Interviewer: The starting design is an antibody Fv against a tail assembly chaperone E/41/14-like protein from Hyphomicrobiales.

Target sequence: MTTVTLSKPISHGDKEITSLTFHEPTVGDLIAGETVGGASKTGQVAATLAAMADIPYPVFKTISARDFIRIDRDTKDLVGNVEQDGTK

Starting design: VH: EVQLVESGGGLVQPGGSLRLSCAASGFTSSLNIISWVRQAPGKGLEWVATILEFMDATYYLDSVKGRFTISRDSSKNTLYLQMNSLRAEDTAVYYCAPIVNLYKLYWGQGTLVTVSS VL: DIQMTQSPSSLSASVGDRVTITCKASQNIGNEVAWYQQKPGKAPKTLIYLGSNLETGVPSRFSGSGSGTDFTLTISSLQPEDFATYFCLQAEYLPLTFGQGTKVEIK

Predicted complex (target, then binder):
């Protein structure tokens, strides 16, 4: 599991979310990302990350672009089973 | 309609290399979870590798890590398995098996790899 | 990794018999089981997906049941074309894992 603190909090209903905790994806999370994220790779990645954090995709979409880039980078170790070389 | 055609199998000596290809049609609009699955003669099915292209992630069976590389050329709708340092235990029919909506695998006809002295 | 333990490894049956094949998962996988039929020299053919859904074109004598860790494929009245090897697949987690297969032979 990976927890990321947001530089700009987001709202889900009455709650303020200041950090997100991401789990390794199930196959269901991956299919949800493919289905919900639209045609773009970025949308599919974002929808998968929302599923991995157990929050609705519309809520996840309100994160700052800076926080999204950090989340994408910091969650790379939750997918795949080979060591990455630290690029991309 | 989804169609899958595996190719690139053959006879190779231990330590050799082969590159398997899987030509797919019907995947023009989706990024899918795509796997290679193998079956040794007279044996059961064994998962080998999976690529999740939109997350830039690959998964490998432990015994093939470092020897096999799964990749995809989405411009050609082609999945590859580069197999290096082949061993006798890698002898099998290799299937290309995407997972699509509804959590089921589609199967091609397979391509035979024989690793023998 | 999730182990799928399939039983029996083989069975002999007559046309018209009711046949049951089981798979046990090493942990809870919801309903994310598929069942496949394979004849010699052929690719696997989907019978059942998501535990109990019948694939298009598969005869209604095939059914799947179970959830959590215990799953069953049933053939209600065995036909001559049903003599084959059957196996389960768990599709909830990566890596995908298969049962070792059940060979159904004519008695």
């Amino acid at each position: 599991m990976t927890t990321v603190t947001l530089s700009k909090p987001i709202s889900h209903g009455d709650k303020e979310i200041t950090s997100l905790t991401f789990h390794e994806p199930t196959v269901g999370d991956l299919i949800a990302g493919e289905t919900v994220g639209g045609a773009s790779k970025t949308g599919q990645v974002a929808a998968t990350l929302a599923a991995m954090a157990d929050i609705p995709y519309p809520v996840f979409k309100t994160i700052s672009a800076r926080d999204f880039i950090r989340i994408d980078r910091d969650t790379k170790d939750l997918v795949g089973n080979v060591e990455q070389d630290g690029t991309k | 309609e989804v169609q899958l055609v595996e190719s690139g199998g053959g006879l190779v000596q231990p330590g050799g290399s082969l590159r398997l290809s899987c030509a797919a049609s019907g995947f023009t609009s989706s990024l899918n979870i795509i796997s290679w699955v193998r079956q040794a003669p007279g044996k059961g099915l064994e998962w080998v590798a999976t690529i999740l292209e939109f997350m830039d992630a690959t998964y490998y069976l432990d015994s093939v890590k470092g020897r096999f590389t799964i990749s995809r050329d989405s411009s050609k709708n082609t999945l590859y398995l580069q197999m290096n340092s082949l061993r006798a235990e890698d002898t099998a029919v290799y299937y290309c098996a995407p997972i699509v909506n509804l959590y089921k695998l589609y199967w091609g006809q397979g391509t035979l790899v024989t690793v023998s002295s | 990794d999730i182990q799928m333990t399939q039983s029996p490894s083989s069975l002999s049956a007559s046309v018209g018999d009711r046949v049951t094949i089981t798979c046990k998962a090493s942990q809870n996988i919801g309903n994310e089981v598929a069942w496949y039929q394979q004849k010699p020299g052929k690719a696997p053919k989907t019978l059942i997906y998501l535990g109990s859904n019948l694939e298009t074109g598969v005869p209604s004598r095939f059914s799947g049941s179970g959830s959590g860790t215990d799953f069953t494929l049933t053939i209600s009245s065995l036909q001559p074309e049903d003599f084959a090897t059957y196996f389960c697949l768990q599709a909830e987690y990566l890596p995908l894992t298969f049962g070792q297969g059940t060979k159904v032979e004519i008695k």

How does it sit?

Designer: Every structure and outcome here is a model's prediction, and none is a measurement. Numbering runs sequentially along each chain, without an antibody scheme.

Heavy CDR-H2 supplies much of the interface. Heavy F54 and M55 lie against the target's helical Q44, V45 and T48, and heavy D56 forms a salt bridge with target K41. Heavy residues 57 to 60 and K65 follow the target's V79 to V82 loop. Heavy I33 and L52 meet target L30, heavy N32 hydrogen-bonds to target E34, and heavy Y103 covers target V27, G28 and I31. Light CDR-L3 rests beside target T26 and V27.

Interviewer: What does heavy D56Q do?

Designer: Predicted affinity is about the same, so the start remains the working design. Glutamine gives up the salt bridge to target K41 and only grazes target K76. Heavy E53 pairs with that K41 instead, which may offset the loss.

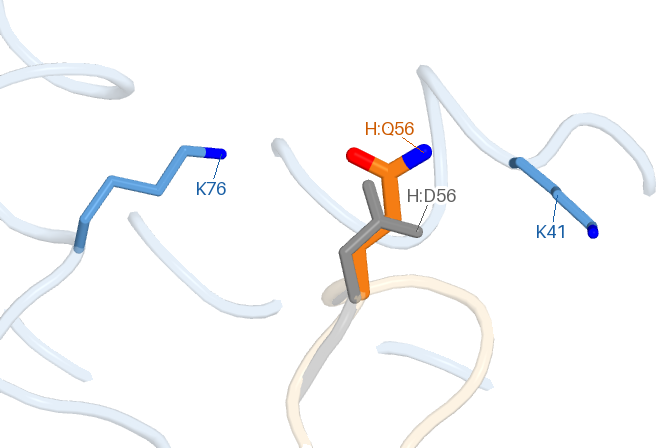
Heavy D56Q near target K41 and K76, with the old side chain gray, the new one orange and target residues blue. Each close-up shows one of several predicted models, with close polar atoms joined by dashes; the text goes by what most predictions agree on, which may be fewer bonds.

Interviewer: And light L94Y?

Designer: It comes out level in the prediction and is not kept. Tyrosine leans on target V27 as leucine does, and heavy M55 picks up target V79. The larger ring seems to fit without adding much.

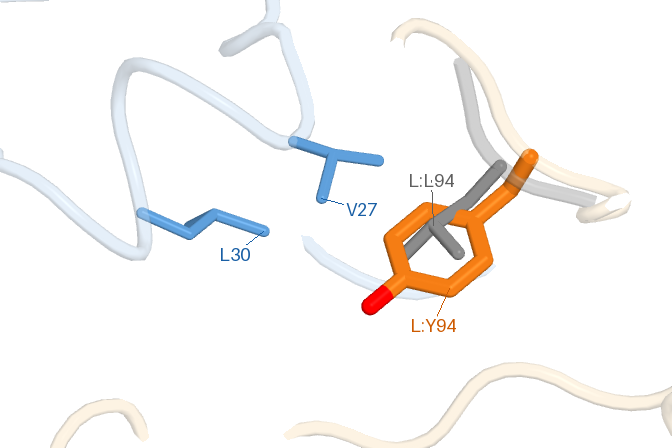
Light L94Y beside target V27 and L30.

Interviewer: What about heavy L31R, in CDR-H1?

Designer: This variant is predicted to bind better and becomes the working design. Leucine hardly reaches target E34, while arginine lies against it and hydrogen-bonds to it through the backbone, although heavy F54 loses target V45. A long, positive side chain plausibly suits this acidic neighbor, but no salt bridge appears.

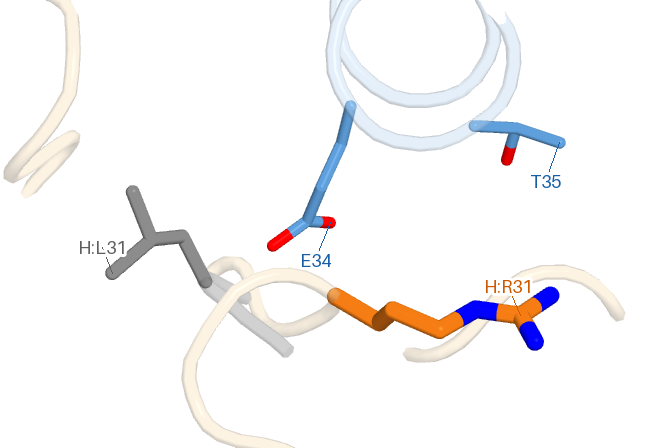
Heavy L31R near target E34 and T35, with the old binder laid onto the new pose.

Interviewer: How does heavy A57T fare?

Designer: Predicted affinity is lower, so alanine stays. Both residues touch target V79, and heavy F54 and M55 even gain contacts with target V45 and V79, respectively. The contacts don't explain the drop.

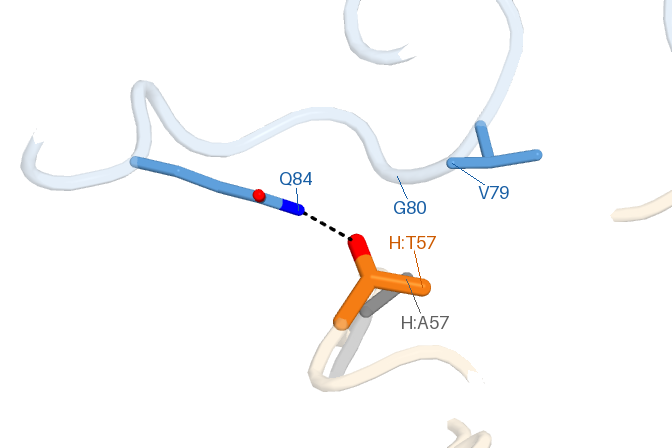
Heavy A57T with target V79, G80 and Q84.

Interviewer: Take heavy F54L + light Y93P.

Designer: It falls far behind in the prediction and is dropped. The aromatic rings being replaced rest on target Q44 and T26, respectively, and the variant has no reliable placement to compare. Leucine offers less surface and proline restricts the backbone, but either or both could be responsible.

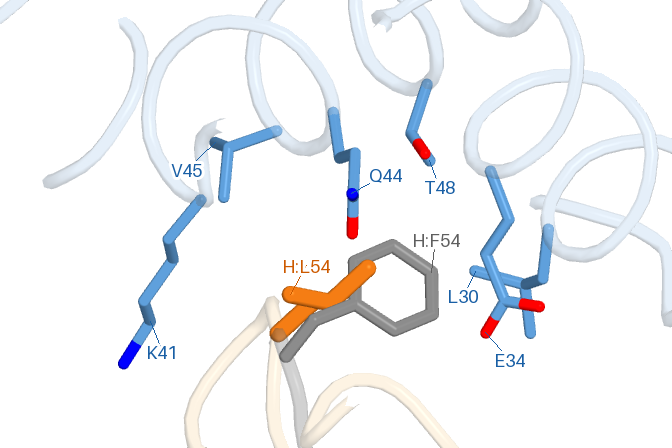
Heavy F54L with target L30, E34, K41, Q44, V45 and T48.

Interviewer: What happens with heavy R31K + heavy Y59H?

Designer: The pair is expected to reduce affinity sharply and is set aside. In the working design, heavy R31 meets target E34, while heavy Y59 spans target V79, G80 and N81 and hydrogen-bonds to the G80 backbone. Lysine keeps the charge and histidine keeps a ring, yet the complex cannot be modelled with confidence. Their effects can't be separated.

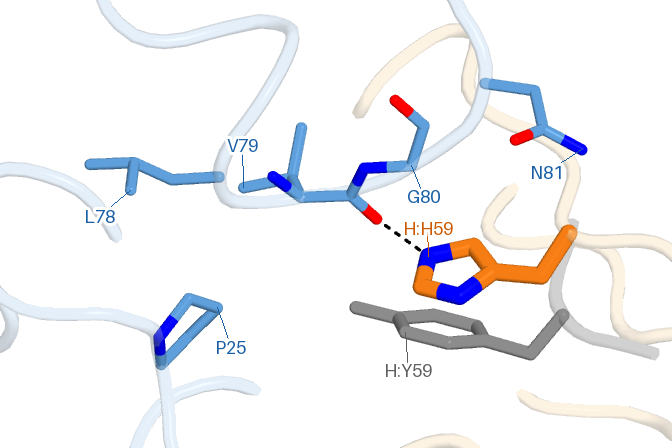
Heavy Y59H with target P25, L78, V79, G80 and N81.

Interviewer: And light E92Y?

Designer: Predicted affinity is higher, and the mutation joins the working design. Like glutamate, tyrosine touches target T26 and shares a backbone hydrogen bond with target V27. The gains lie elsewhere: light Y93 reaches target E24, heavy N32 hydrogen-bonds to target Q44, and heavy F54 recovers target V45. Removing a negative charge in the region of target E24 may help the loop settle.

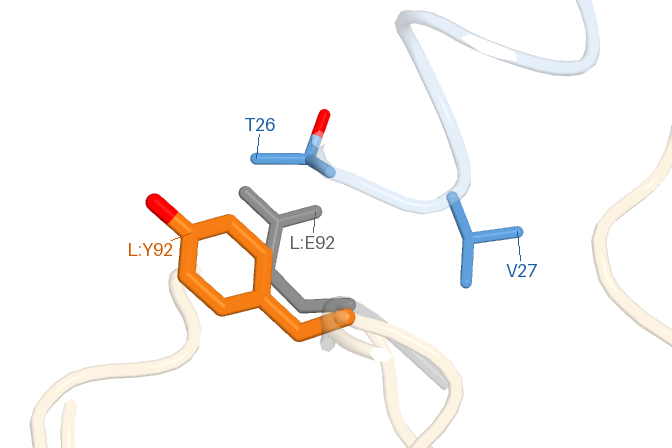
Light E92Y beside target T26 and V27.

Interviewer: What does heavy Y59M give?

Designer: It is predicted to bind far worse, so tyrosine stays. Methionine keeps target N81 but loses V79, G80 and the hydrogen bond to the G80 backbone. Light L94 also loses target L30, though heavy R31 regains a backbone bond to target E34. This single mutation suggests that the target loop needs tyrosine's broad ring and polar tip.

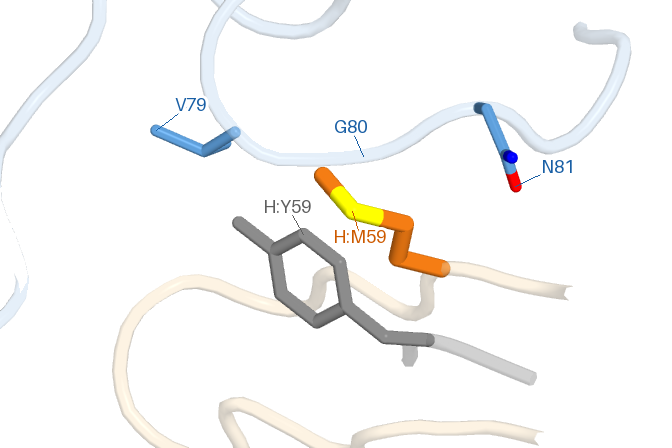
Heavy Y59M with target V79, G80 and N81.

Interviewer: How about heavy F54W + light Y93R?

Designer: This comes out ahead in the prediction, and both mutations are carried forward. Tryptophan keeps target Q44 and V45, extends to target L30 and hydrogen-bonds to target T48. Its larger ring carries an NH, which could suit a greasy patch with a hydroxyl in it. Arginine keeps target T26 and trades tyrosine's contact with target E24 and P25 for a hydrogen bond to the E24 backbone. Heavy N32 loses target Q44, and light L94 loses target V27. Neither mutation can take sole credit.

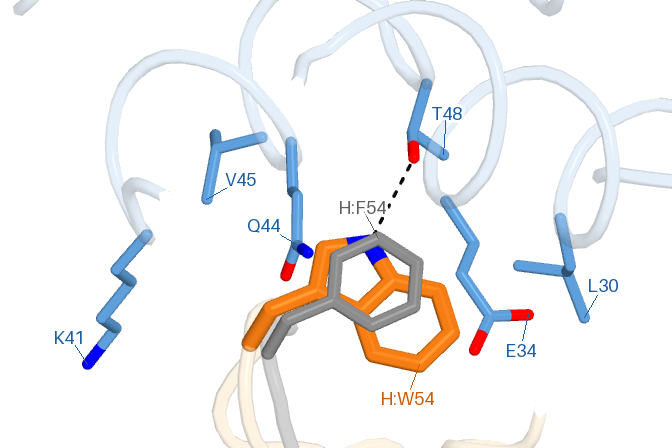
Heavy F54W with target L30, E34, K41, Q44, V45 and T48.

Interviewer: And heavy E53Q + heavy T58L?

Designer: Predicted affinity hardly moves, and the working design stands. Heavy 53 only skims target K41, whether charged or neutral. Heavy 58 keeps its backbone hydrogen bond with target N81, a bond that needs no particular side chain.

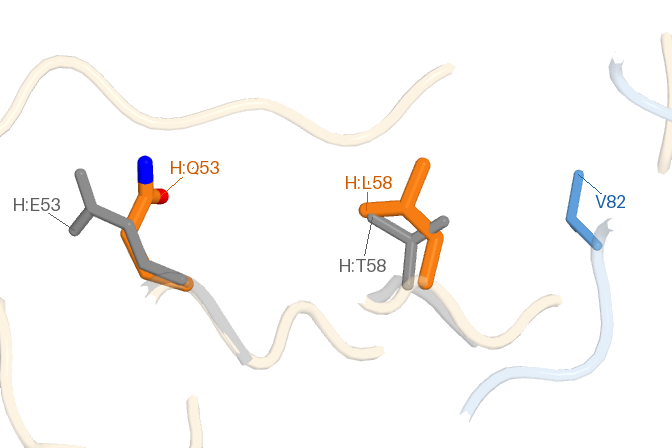
Heavy T58L and heavy E53Q, with target V82.

Interviewer: What comes of heavy L52F + heavy Y103N?

Designer: Predicted affinity is far lower, and neither is kept. Heavy L52 normally meets target L30, and heavy Y103 covers target V27, G28 and I31, but the variant finds no dependable binding position. Phenylalanine might crowd its site, or the small, polar asparagine might leave a nonpolar surface uncovered.

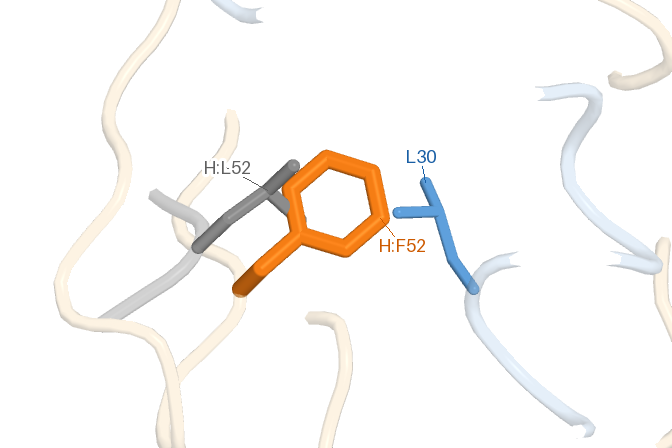
Heavy L52F near target L30, with the variant laid onto the earlier design's pose.

Interviewer: Consider heavy S30N + heavy R31G + heavy W54Q + light Y92N.

Designer: The set comes out behind in the prediction and is discarded. Heavy N30 gains a backbone hydrogen bond to target E34 as heavy N32 loses its own, and heavy 31 only brushes that glutamate before and after. Heavy Q54 keeps target Q44 and the bond to T48 but loses target L30 and V45. Light N92 keeps its backbone bond with target V27 but loses T26, while light L94 shifts from target L30 to V27. Hydrogen bonds largely survive as packing shrinks, so lost surface is a plausible cause.

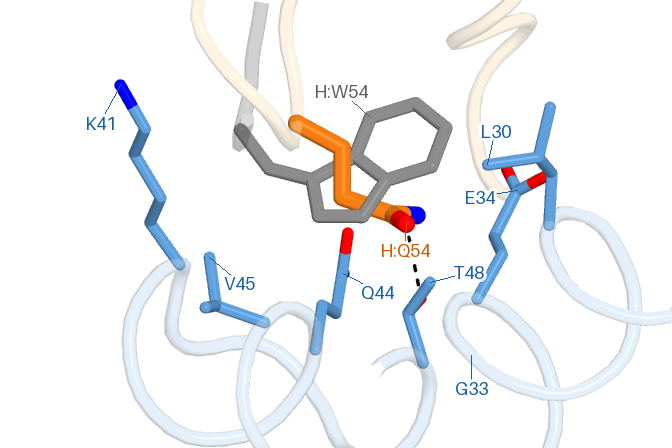
Heavy W54Q with target L30, G33, E34, K41, Q44, V45 and T48.

Interviewer: What about heavy Y59Q?

Designer: It is expected to reduce affinity, so the working design is unchanged. Glutamine still touches target V79 and G80, but loses N81 and bonds to the backbone of V79 instead of G80. Heavy M55 gains target L49, while heavy N32 loses its backbone bond to target E34. A polar tip may explain why the drop is smaller than with methionine, but neither covers the loop as tyrosine does.

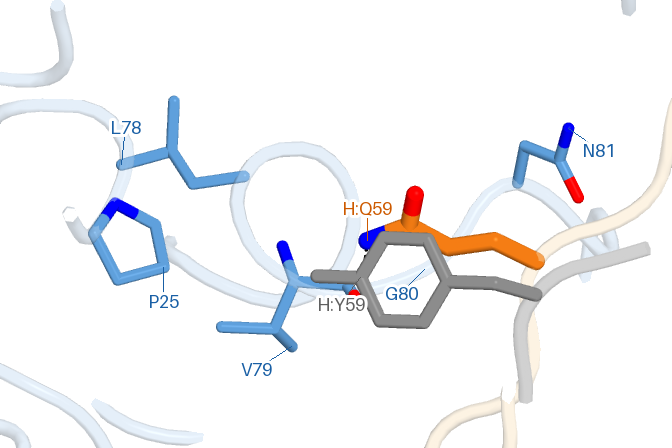
Heavy Y59Q with target P25, L78, V79, G80 and N81.

Interviewer: And heavy N101D, in CDR-H3?

Designer: The prediction shows no real change, and it is not adopted. Asparagine has no lasting contact, and aspartate merely grazes target I31, while heavy M55 gains target V79. The position seems too peripheral for the charge to matter much.

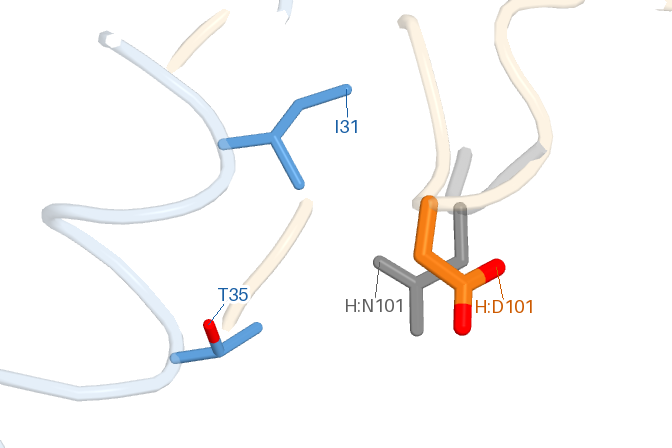
Heavy N101D near target I31 and T35.

Interviewer: How does heavy S30Y + light R93N do?

Designer: It is predicted to bind much worse and is left behind. Heavy 30 goes from no stable contact to a faint one with target E34. Light N93 loses target T26 and the bond to the E24 backbone, and just brushes target V27. The binder also shifts, and heavy K65 no longer rests against target N81. Added bulk or the weaker CDR-L3 contact could each lie behind that movement.

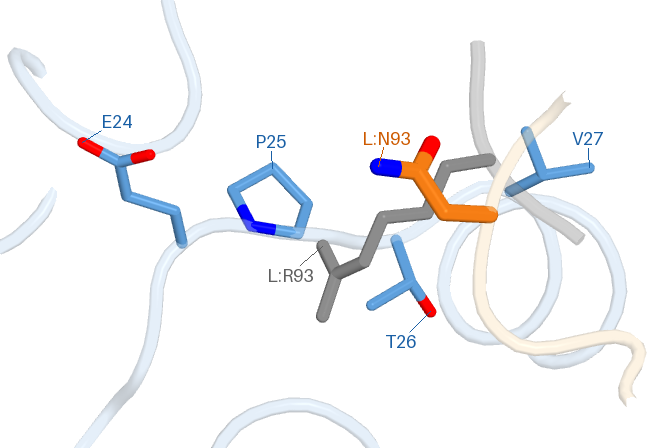
Light R93N with target E24, P25, T26 and V27.

Interviewer: Take heavy R31E + heavy M55Y + heavy Y59A + light L94F.

Designer: It comes out far behind in the prediction, and none of it is kept. Heavy Y55 adds target L49, K76 and V79 to methionine's V45 and T48, with a backbone bond to K76, and light F94 touches target V27 as well as L30. But heavy E31 puts a negative charge beside target E34, heavy A59 all but leaves the target loop, and heavy Y60 loses target V82. Repulsion and the missing tyrosine probably outweigh the added contacts.

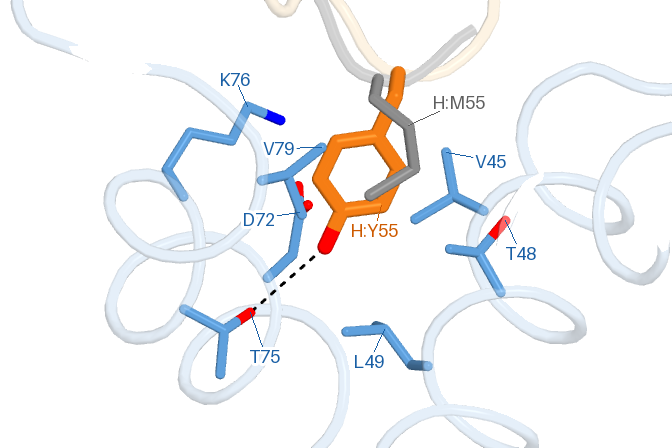
Heavy M55Y with target V45, T48, L49, D72, T75, K76 and V79.

Interviewer: And heavy T58I + light G30E + light E32K + light R93V?

Designer: The combination is expected to enhance affinity and becomes the working design. Heavy I58 keeps the backbone bond with target N81 and adds nonpolar contact with V82. Light V93 keeps target T26 without arginine's bond to the E24 backbone, so that bond looks dispensable. Light 30 and 32 have no steady contact before or after. Heavy R31 gains target K41 and a backbone bond to Q44, heavy M55 gains target V79, and heavy N32 loses its backbone bond to target E34. No mutation's share is isolated.

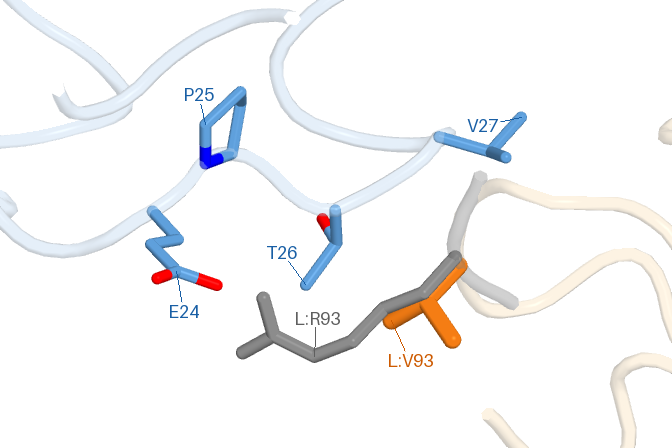
Light R93V with target E24, P25, T26 and V27.

Interviewer: Which design is best overall?

Designer: That one. Relative to the start it carries heavy L31R + F54W + T58I and light G30E + E32K + E92Y + Y93V. It is predicted to bind far better, with a confidently modelled interface.

Final design: VH: EVQLVESGGGLVQPGGSLRLSCAASGFTSSRNIISWVRQAPGKGLEWVATILEWMDAIYYLDSVKGRFTISRDSSKNTLYLQMNSLRAEDTAVYYCAPIVNLYKLYWGQGTLVTVSS VL: DIQMTQSPSSLSASVGDRVTITCKASQNIENKVAWYQQKPGKAPKTLIYLGSNLETGVPSRFSGSGSGTDFTLTISSLQPEDFATYFCLQAYVLPLTFGQGTKVEIK

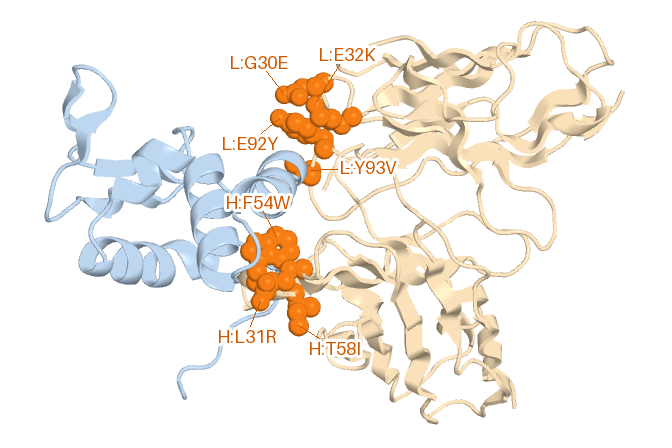
The whole final complex, with the target pale blue, the binder pale orange and side chains that differ from the start as orange spheres.

Interviewer: So what does this target want from a binder?

Designer: The predictions favor tyrosine at heavy 59 against the target's V79 to N81 loop, with small alanine at heavy 57 and backbone bonds from heavy 58 and 60. Heavy R31 and light Y92 each help as single mutations. Evidence from combinations favors a large aromatic at heavy 54 across target L30, Q44, V45 and T48, isoleucine at heavy 58 beside target V82, and a light 93 side chain that holds target T26. It also favors keeping heavy L52 and Y103 over the nonpolar patch around target V27, L30 and I31.

The predictions argue against replacing heavy Y59 with something smaller or putting threonine at heavy 57. More tentatively, they disfavor shrinking heavy 54, placing proline at light 93, or setting an acidic side chain beside target E34.